# A minibinder against a viral dUTP diphosphatase

The binder covers a patch of strands and neighbouring loops on a viral dUTP diphosphatase, where nonpolar side chains lie among acidic and other polar groups. All structures and binding effects described here are computed rather than measured, so they may be mistaken.

Target sequence: MSQFETVKFKKLHDDAIIPARATEQSAGYDLYALQDTVVTGGEGSVIVPTGIAVQLLKGTYGRIAMRSGLSVKEHLAVSAGVIDLDYENKPLGVVTFCTKNGHSYLIKKGEKFAQLVPERVCYAKAEEVTEMIPRYGEHAGYGSTGKA

Starting binder, 66 residues: GRRKLTPEEVQAAYDKYIKQKLASHGSPARARRRFNLIVDALLRAGVIVEEDVESLREIMEADIAQ

Co-folded model of the target and the binder:
């Protein structure tokens, strides 16, 4: 019961800080940097380690997003950032880049720099088909109403 | 203010934040540009003070000359 109702976080490193929501209504759990990491515009992405693992609820995945202040003031962004439900007991890393050439920022150890947002997702299996059968058959509804 | 780093601390800061960012690529001009950007970030973060910049630059120039 409780394991299906809570998102679980595990420290993988003594210096890691467990993610938390700033308020009960915050969409994301704050992610903290495990170590100092410099992010420089025009230099591609770097991975900022968090030192934590997550267990998400069934029917969800985790989306990593940058904090708005760092996006606006320091031009930081997240690439990738899809945390699959079955990504278990493995460290979360945040693929981070700076969009502004000629700018660099030091994310300090212990700094809140990103957030993890659990989101509902459909886990339907994929099926290849050769024909698509319309469901909202406007043509079948309209075009087939010929008068007798 | 913040105090100037010792020579050992300057070398440690170079090794930690700068050396690997310069080692993998390019011309001396590109290396110097990257150096300046990183040093600016370190200054804003309070990791170094302005008085440390020349010492770091001397290490960088010696490093990229090899």
């Amino acid at each position: 019961m409780s394991q299906f109702e809570t998102v679980k976080f595990k420290k993988l490193h003594d210096d890691a800080i467990i993610p938390a929501r700033a308020t009960e209504q915050s969409a994301g759990y704050d992610l903290y940097a495990l170590q100092d990491t410099v992010v420089t515009g025009g230099e591609g992405s770097v991975i900022v380690p968090t030192g934590i693992a997550v267990q998400l609820l069934k029917g969800t995945y985790g989306r990593i997003a940058m904090r708005s202040g760092l996006s606006v003031k320091e031009h930081l962004a997240v690439s990738a950032g899809v945390i699959d439900l079955d990504y278990e007991n493995k460290p979360l890393g945040v693929v981070t880049f700076c969009t502004k050439n000629g700018h660099s920022y030091l994310i300090k150890k212990g700094e809140k720099f990103a957030q993890l947002v659990p989101e509902r997702v459909c886990y339907a299996k994929a099926e290849e088909v050769t024909e698509m059968i319309p469901r909202y058959g406007e043509h079948a509804g309209y075009g087939s109403t010929g008068k007798a | 203010g913040r105090r100037k780093l010792t020579p050992e601390e300057v070398q440690a800061a170079y090794d930690k934040y700068i050396k690997q960012k310069l080692a993998s690529h390019g011309s001396p001009a590109r290396a110097r540009r990257r150096f300046n950007l990183i040093v600016d970030a370190l200054l804003r973060a309070g990791v170094i003070v302005e008085e440390d910049v020349e010492s770091l630059r001397e290490i960088m120039e010696a490093d990229i000359a090899q």

At the start, the binder's first helix sets Lys16, Tyr17 and Lys21 against the region of target Asp36 and Val38. Its second helix reaches target Glu43 and runs along the stretch from target Gly102 to Lys108. Each mutant carries one or more swaps in the binder and is compared with the template, meaning the best design so far.

## The target's Val38 strand and its flanks

I38V renders the binder stickier toward the target in the prediction. On the second helix, both the old isoleucine and the new valine rest against target Val38, and binder Lys21 now settles against that residue too. Trimming one carbon may let the helices seat more closely while preserving the nonpolar contact. This mutant becomes the template.

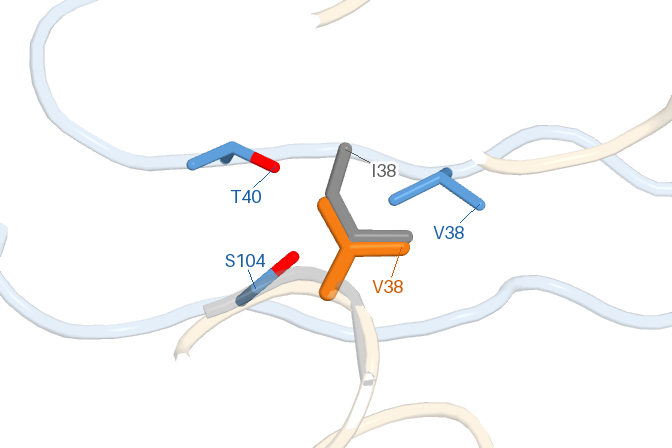
I38V beside target Val38, Thr40 and Ser104, with the old side chain in gray, the new one in orange and target residues in blue. Throughout, dashed lines are the polar contacts of just the one model drawn; a bond that most other predictions lack is treated as absent in the text.

The R44S mutant is expected to be far less able to bind the target. In the template, Arg44 on the second helix forms a salt bridge with target Glu74 and a hydrogen bond to the backbone of target Ser104. Serine has neither the charge nor the reach, which probably explains why the mutant cannot be placed reliably on the target. The binder keeps Arg44.

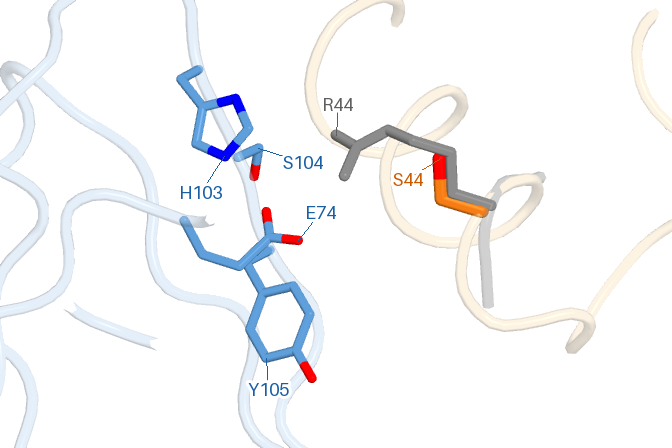
R44S with target Glu74, His103, Ser104 and Tyr105.

L37W is, as modelled, a non-event for binding. Leucine at this second-helix position lies against target Thr40 and Gly102, and tryptophan touches the same residues. There seems to be room for the large ring but nothing extra for it to grip, so the template stays as it is.

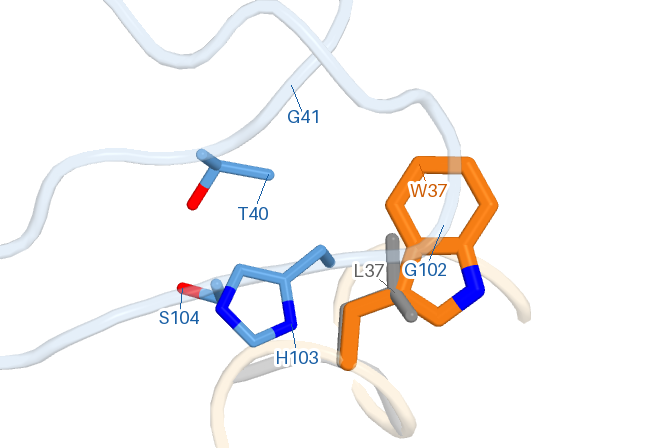
L37W with target Thr40, Gly102, His103 and Ser104.

Y17F makes predicted binding weaker. The ring on the first helix still sits against target Asp36, Val38 and Leu106, but the hydrogen bond to Asp36 disappears with the hydroxyl. That bond is the likely source of the difference, and the tyrosine is retained.

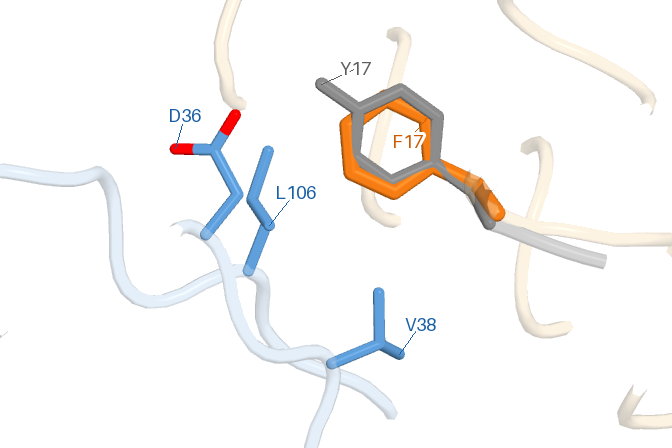
Y17F with target Asp36, Val38 and Leu106.

## Target Asp36 and the stretch from Gly102 to Lys108

Engagement of the target by the K16E mutant is predicted to wane sharply. Lys16 on the binder's first helix leans on target Asp36 and forms a salt bridge with it. Glutamate would put one negative charge beside another, a plausible reason why no dependable bound arrangement emerges. The swap is dropped.

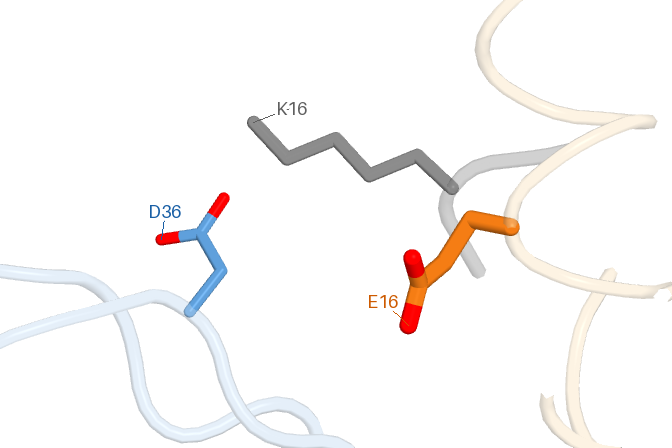
K16E near target Asp36, with the mutant laid onto the earlier design's pose.

V47L renders the modelled binder far less sticky toward the target. Val47, in the loop after the binder's second helix, only grazes target Leu106, yet with leucine the whole placement becomes uncertain. So light a contact does not explain so large a loss. Valine stays.

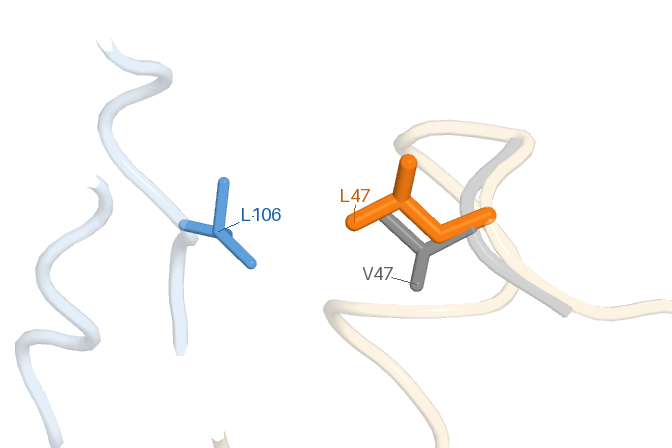
V47L beside target Leu106.

The K16Y mutant is expected to be better able to bind. Tyrosine gives up the salt bridge, but still lies against target Asp36 and hydrogen bonds to its backbone. Elsewhere, binder Ala45 and Val47 settle onto target Lys108 and Leu106 respectively, while binder Leu37 leaves target Thr40. Taken with K16E, this suggests that the position can do without a positive charge but tolerates a negative one poorly. Tyr16 joins the template.

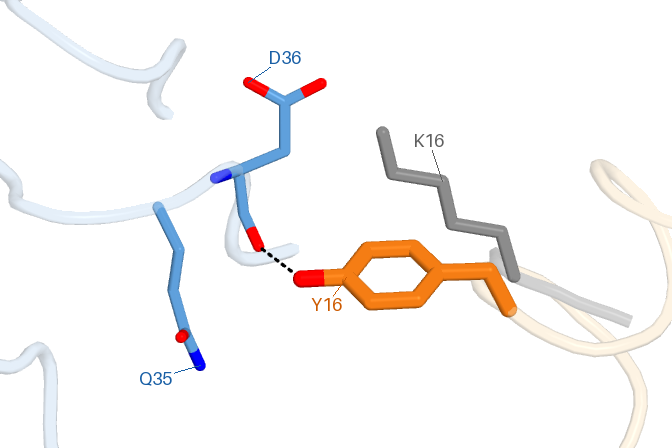
K16Y with target Gln35 and Asp36.

A41E is a large predicted loss for binding. Ala41 on the binder's second helix fits against target Ser104 and Tyr105, whereas the mutant finds no convincing position. A methyl group allows a close approach, and glutamate probably crowds the strand while burying a charge. Alanine is kept.

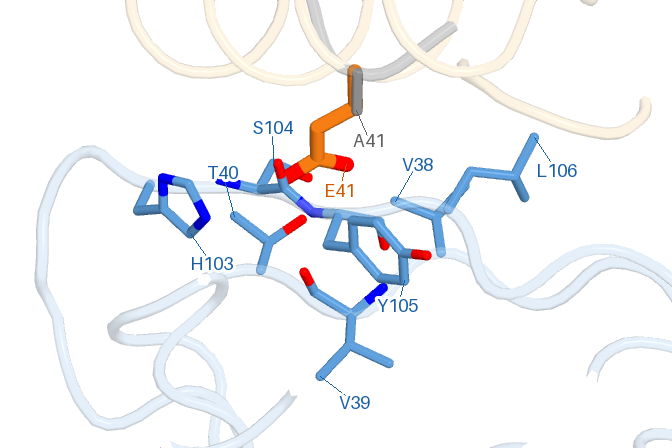
A41E with target Val38, Thr40, Ser104, Tyr105 and Leu106, the mutant laid onto the earlier design's pose.

L37S makes computed binding stronger. Where leucine touches target Gly102, serine contacts target His103 and hydrogen bonds to target Ser104. The salt bridge from binder Arg34 to target Glu43 is lost, but a small hydroxyl-bearing side chain apparently suits this polar edge well enough to outweigh that. The swap is carried forward.

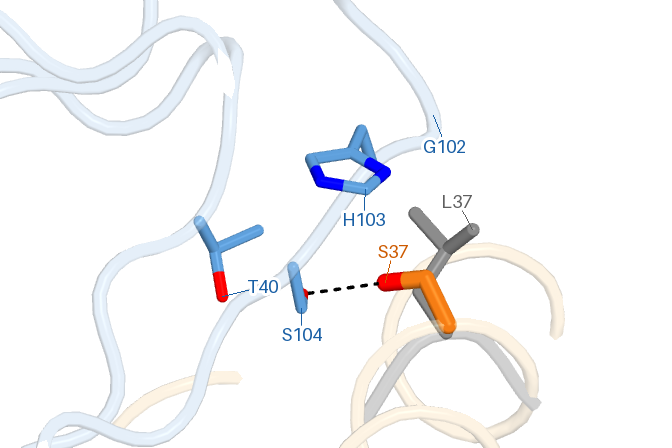
L37S with target Thr40, Gly102, His103 and Ser104.

## The target's Glu43 loop and the binder's framework

Engagement of the target by the A62K mutant persists about unchanged in the prediction. The position is on the binder's third helix, where neither alanine nor lysine holds a lasting contact with the target, so the new charge seems to have no partner there. The swap is not kept.

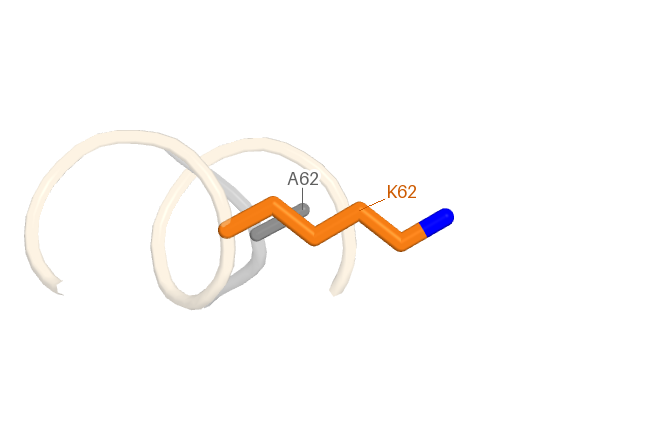
A62K, with no target residue close enough to be drawn.

K21M is predicted to render the binder less sticky. In the current template, Lys21 on the first helix touches target Val38 and Glu43, hydrogen bonding to the backbone of the first and forming a salt bridge with the second. Methionine preserves only the nonpolar contact with target Val38. Binder Arg34 regains its salt bridge and binder Ser37 bonds to the backbone of target Gly102, while binder Val47 slips off target Leu106. The new bonds apparently cannot make up for the missing amino group, and lysine stays.

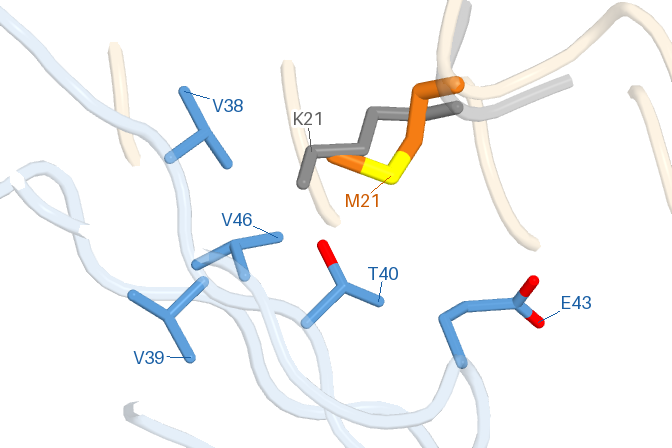
K21M with target Val38, Thr40, Glu43 and Val46.

The V49I mutant is expected to be about as able to bind as the template. Neither side chain at this binder loop position steadily meets the target, so the extra carbon probably has little to act on. Valine remains.

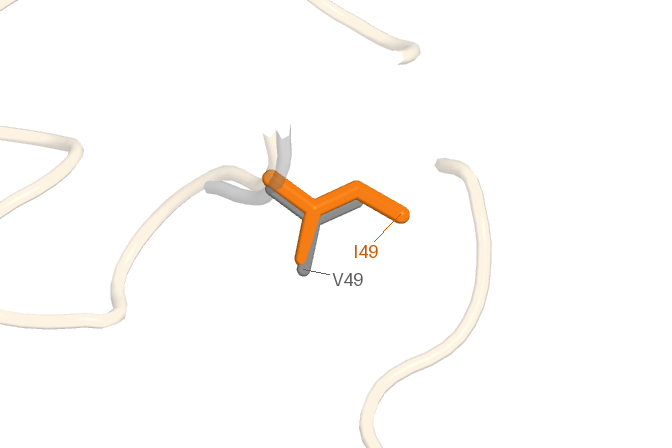
V49I, with no target residue near enough to appear.

S24T comes out as a non-event for predicted binding. It adds a methyl group in the loop between the binder's first two helices, where neither serine nor threonine keeps hold of the target. The template is unchanged.

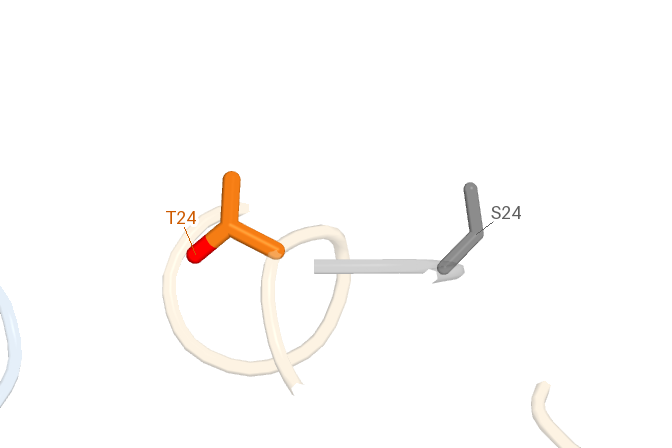
S24T, with the old binder laid onto the new pose and no target residue in drawing range.

P7D makes modelled binding little different. Proline and aspartate differ greatly in charge and backbone freedom, but this site early in the binder's first helix has no persistent target contact with either. Proline is retained.

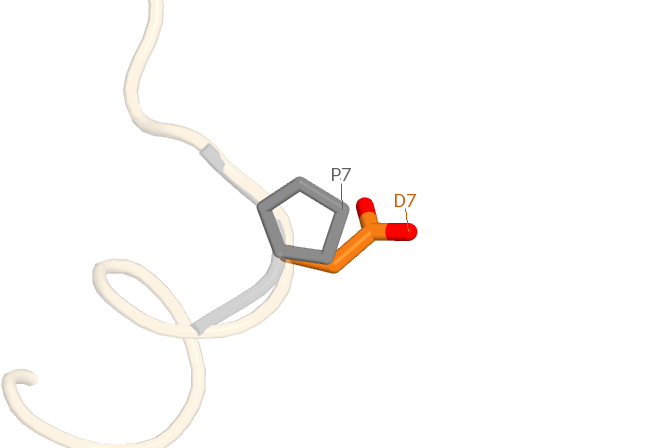
P7D, with no target residue close enough to show.

## The second helix and the loop leading into it

Engagement of the target by the R44L mutant is computed to wane. The salt bridge from binder Arg44 to target Glu74 goes, leucine finds no stable contact in its place, and binder Val47 loses touch with target Leu106. Since both serine and leucine fall short here, a long, positively charged side chain seems to be what counts. Arginine stays.

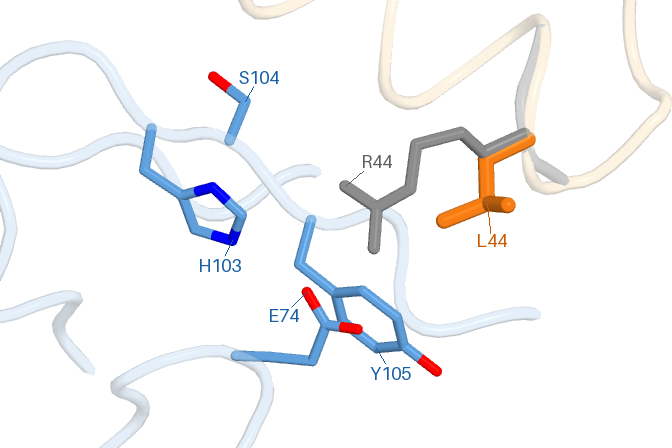
R44L with target Glu74, His103, Ser104 and Tyr105.

S24T/G26L/A31K renders the binder stickier in the prediction. The first two swaps lie in the loop before the second helix and the third lies within that helix, and none of these sites holds a target contact before or after. Binder Lys21 shifts its packing from target Glu43 to target Thr40, which hints at an indirect effect but leaves the gain largely unexplained. S24T alone changes little and the other two are not tested separately, so no single swap can take the credit. All three enter the template.

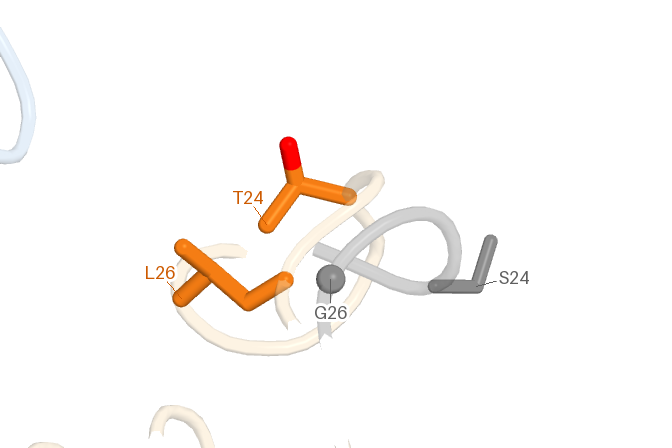
S24T and G26L, with the old binder laid onto the new pose and no target residue near enough to draw.

The S37K mutant is expected to be far less able to bind. Binder Ser37 touches target His103 and hydrogen bonds to target Ser104, whereas lysine yields no trustworthy complex. Size alone is an unlikely cause, because tryptophan is tolerated here in an earlier template. The positive charge, together with the loss of the hydroxyl's bond, is more plausible. Serine is kept.

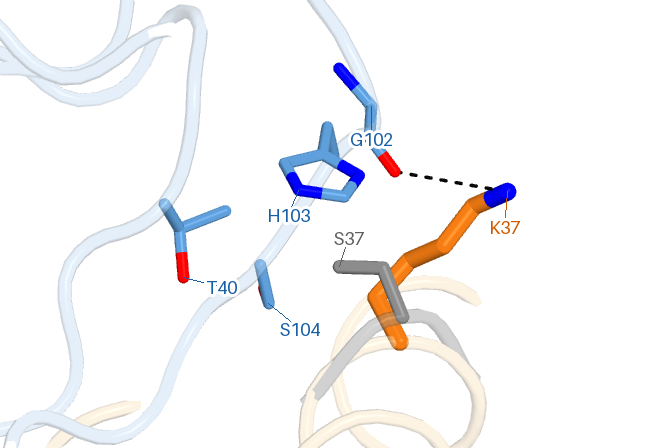
S37K with target Thr40, Gly102, His103 and Ser104.

R34A is a predicted loss for binding. Even without its original salt bridge, binder Arg34 lies across target Thr40 and Glu43 and hydrogen bonds to the backbone of target Gly42. Alanine reaches none of them, and renewed packing of binder Lys21 against target Glu43 does not appear to compensate. The template keeps its arginine.

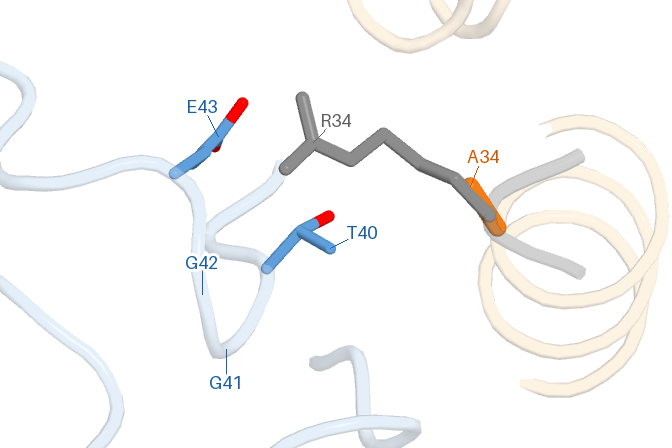
R34A with target Thr40, Gly41, Gly42 and Glu43.

## The whole interface

The best design overall carries K16Y/S24T/G26L/A31K/L37S/I38V. It is predicted to bind far better than the starting binder, and its interface is modelled with confidence.

Final binder: GRRKLTPEEVQAAYDYYIKQKLATHLSPARKRRRFNSVVDALLRAGVIVEEDVESLREIMEADIAQ

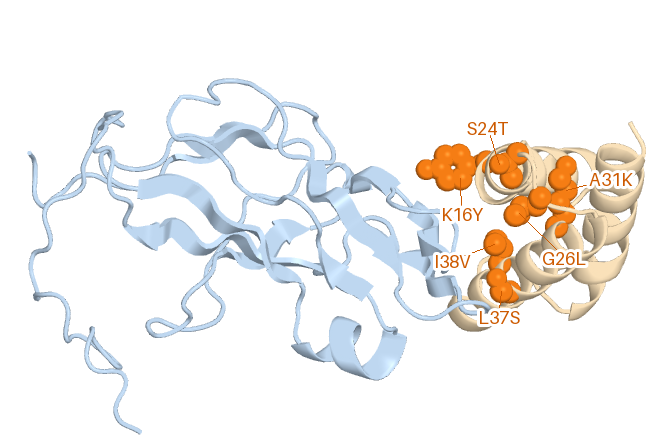
The whole final complex, with the target in pale blue, the binder in pale orange and side chains that differ from the start as orange spheres.

On the binder's first helix, the predictions favor side chains that both pack and hydrogen bond. Tyrosines at 16 and 17 engage target Asp36, and lysine at 21 links the backbone of target Val38 to target Glu43. On the second helix they favor arginines at 34 and 44, reaching the target's Gly42 loop and Glu74 respectively, with small residues between them: serine at 37 for target Ser104, valine at 38 for target Val38, and alanine at 41 for target Ser104 and Tyr105. Binder Ala45, never varied, contacts target Leu106 and Lys108, and binder Val47 also rests on target Leu106.

The predictions weigh most heavily against glutamate at binder position 16 or 41, lysine at 37, serine at 44 and leucine at 47. They also disfavor trading the polar tips of binder Tyr17, Lys21, Arg34 or Arg44 for purely nonpolar side chains.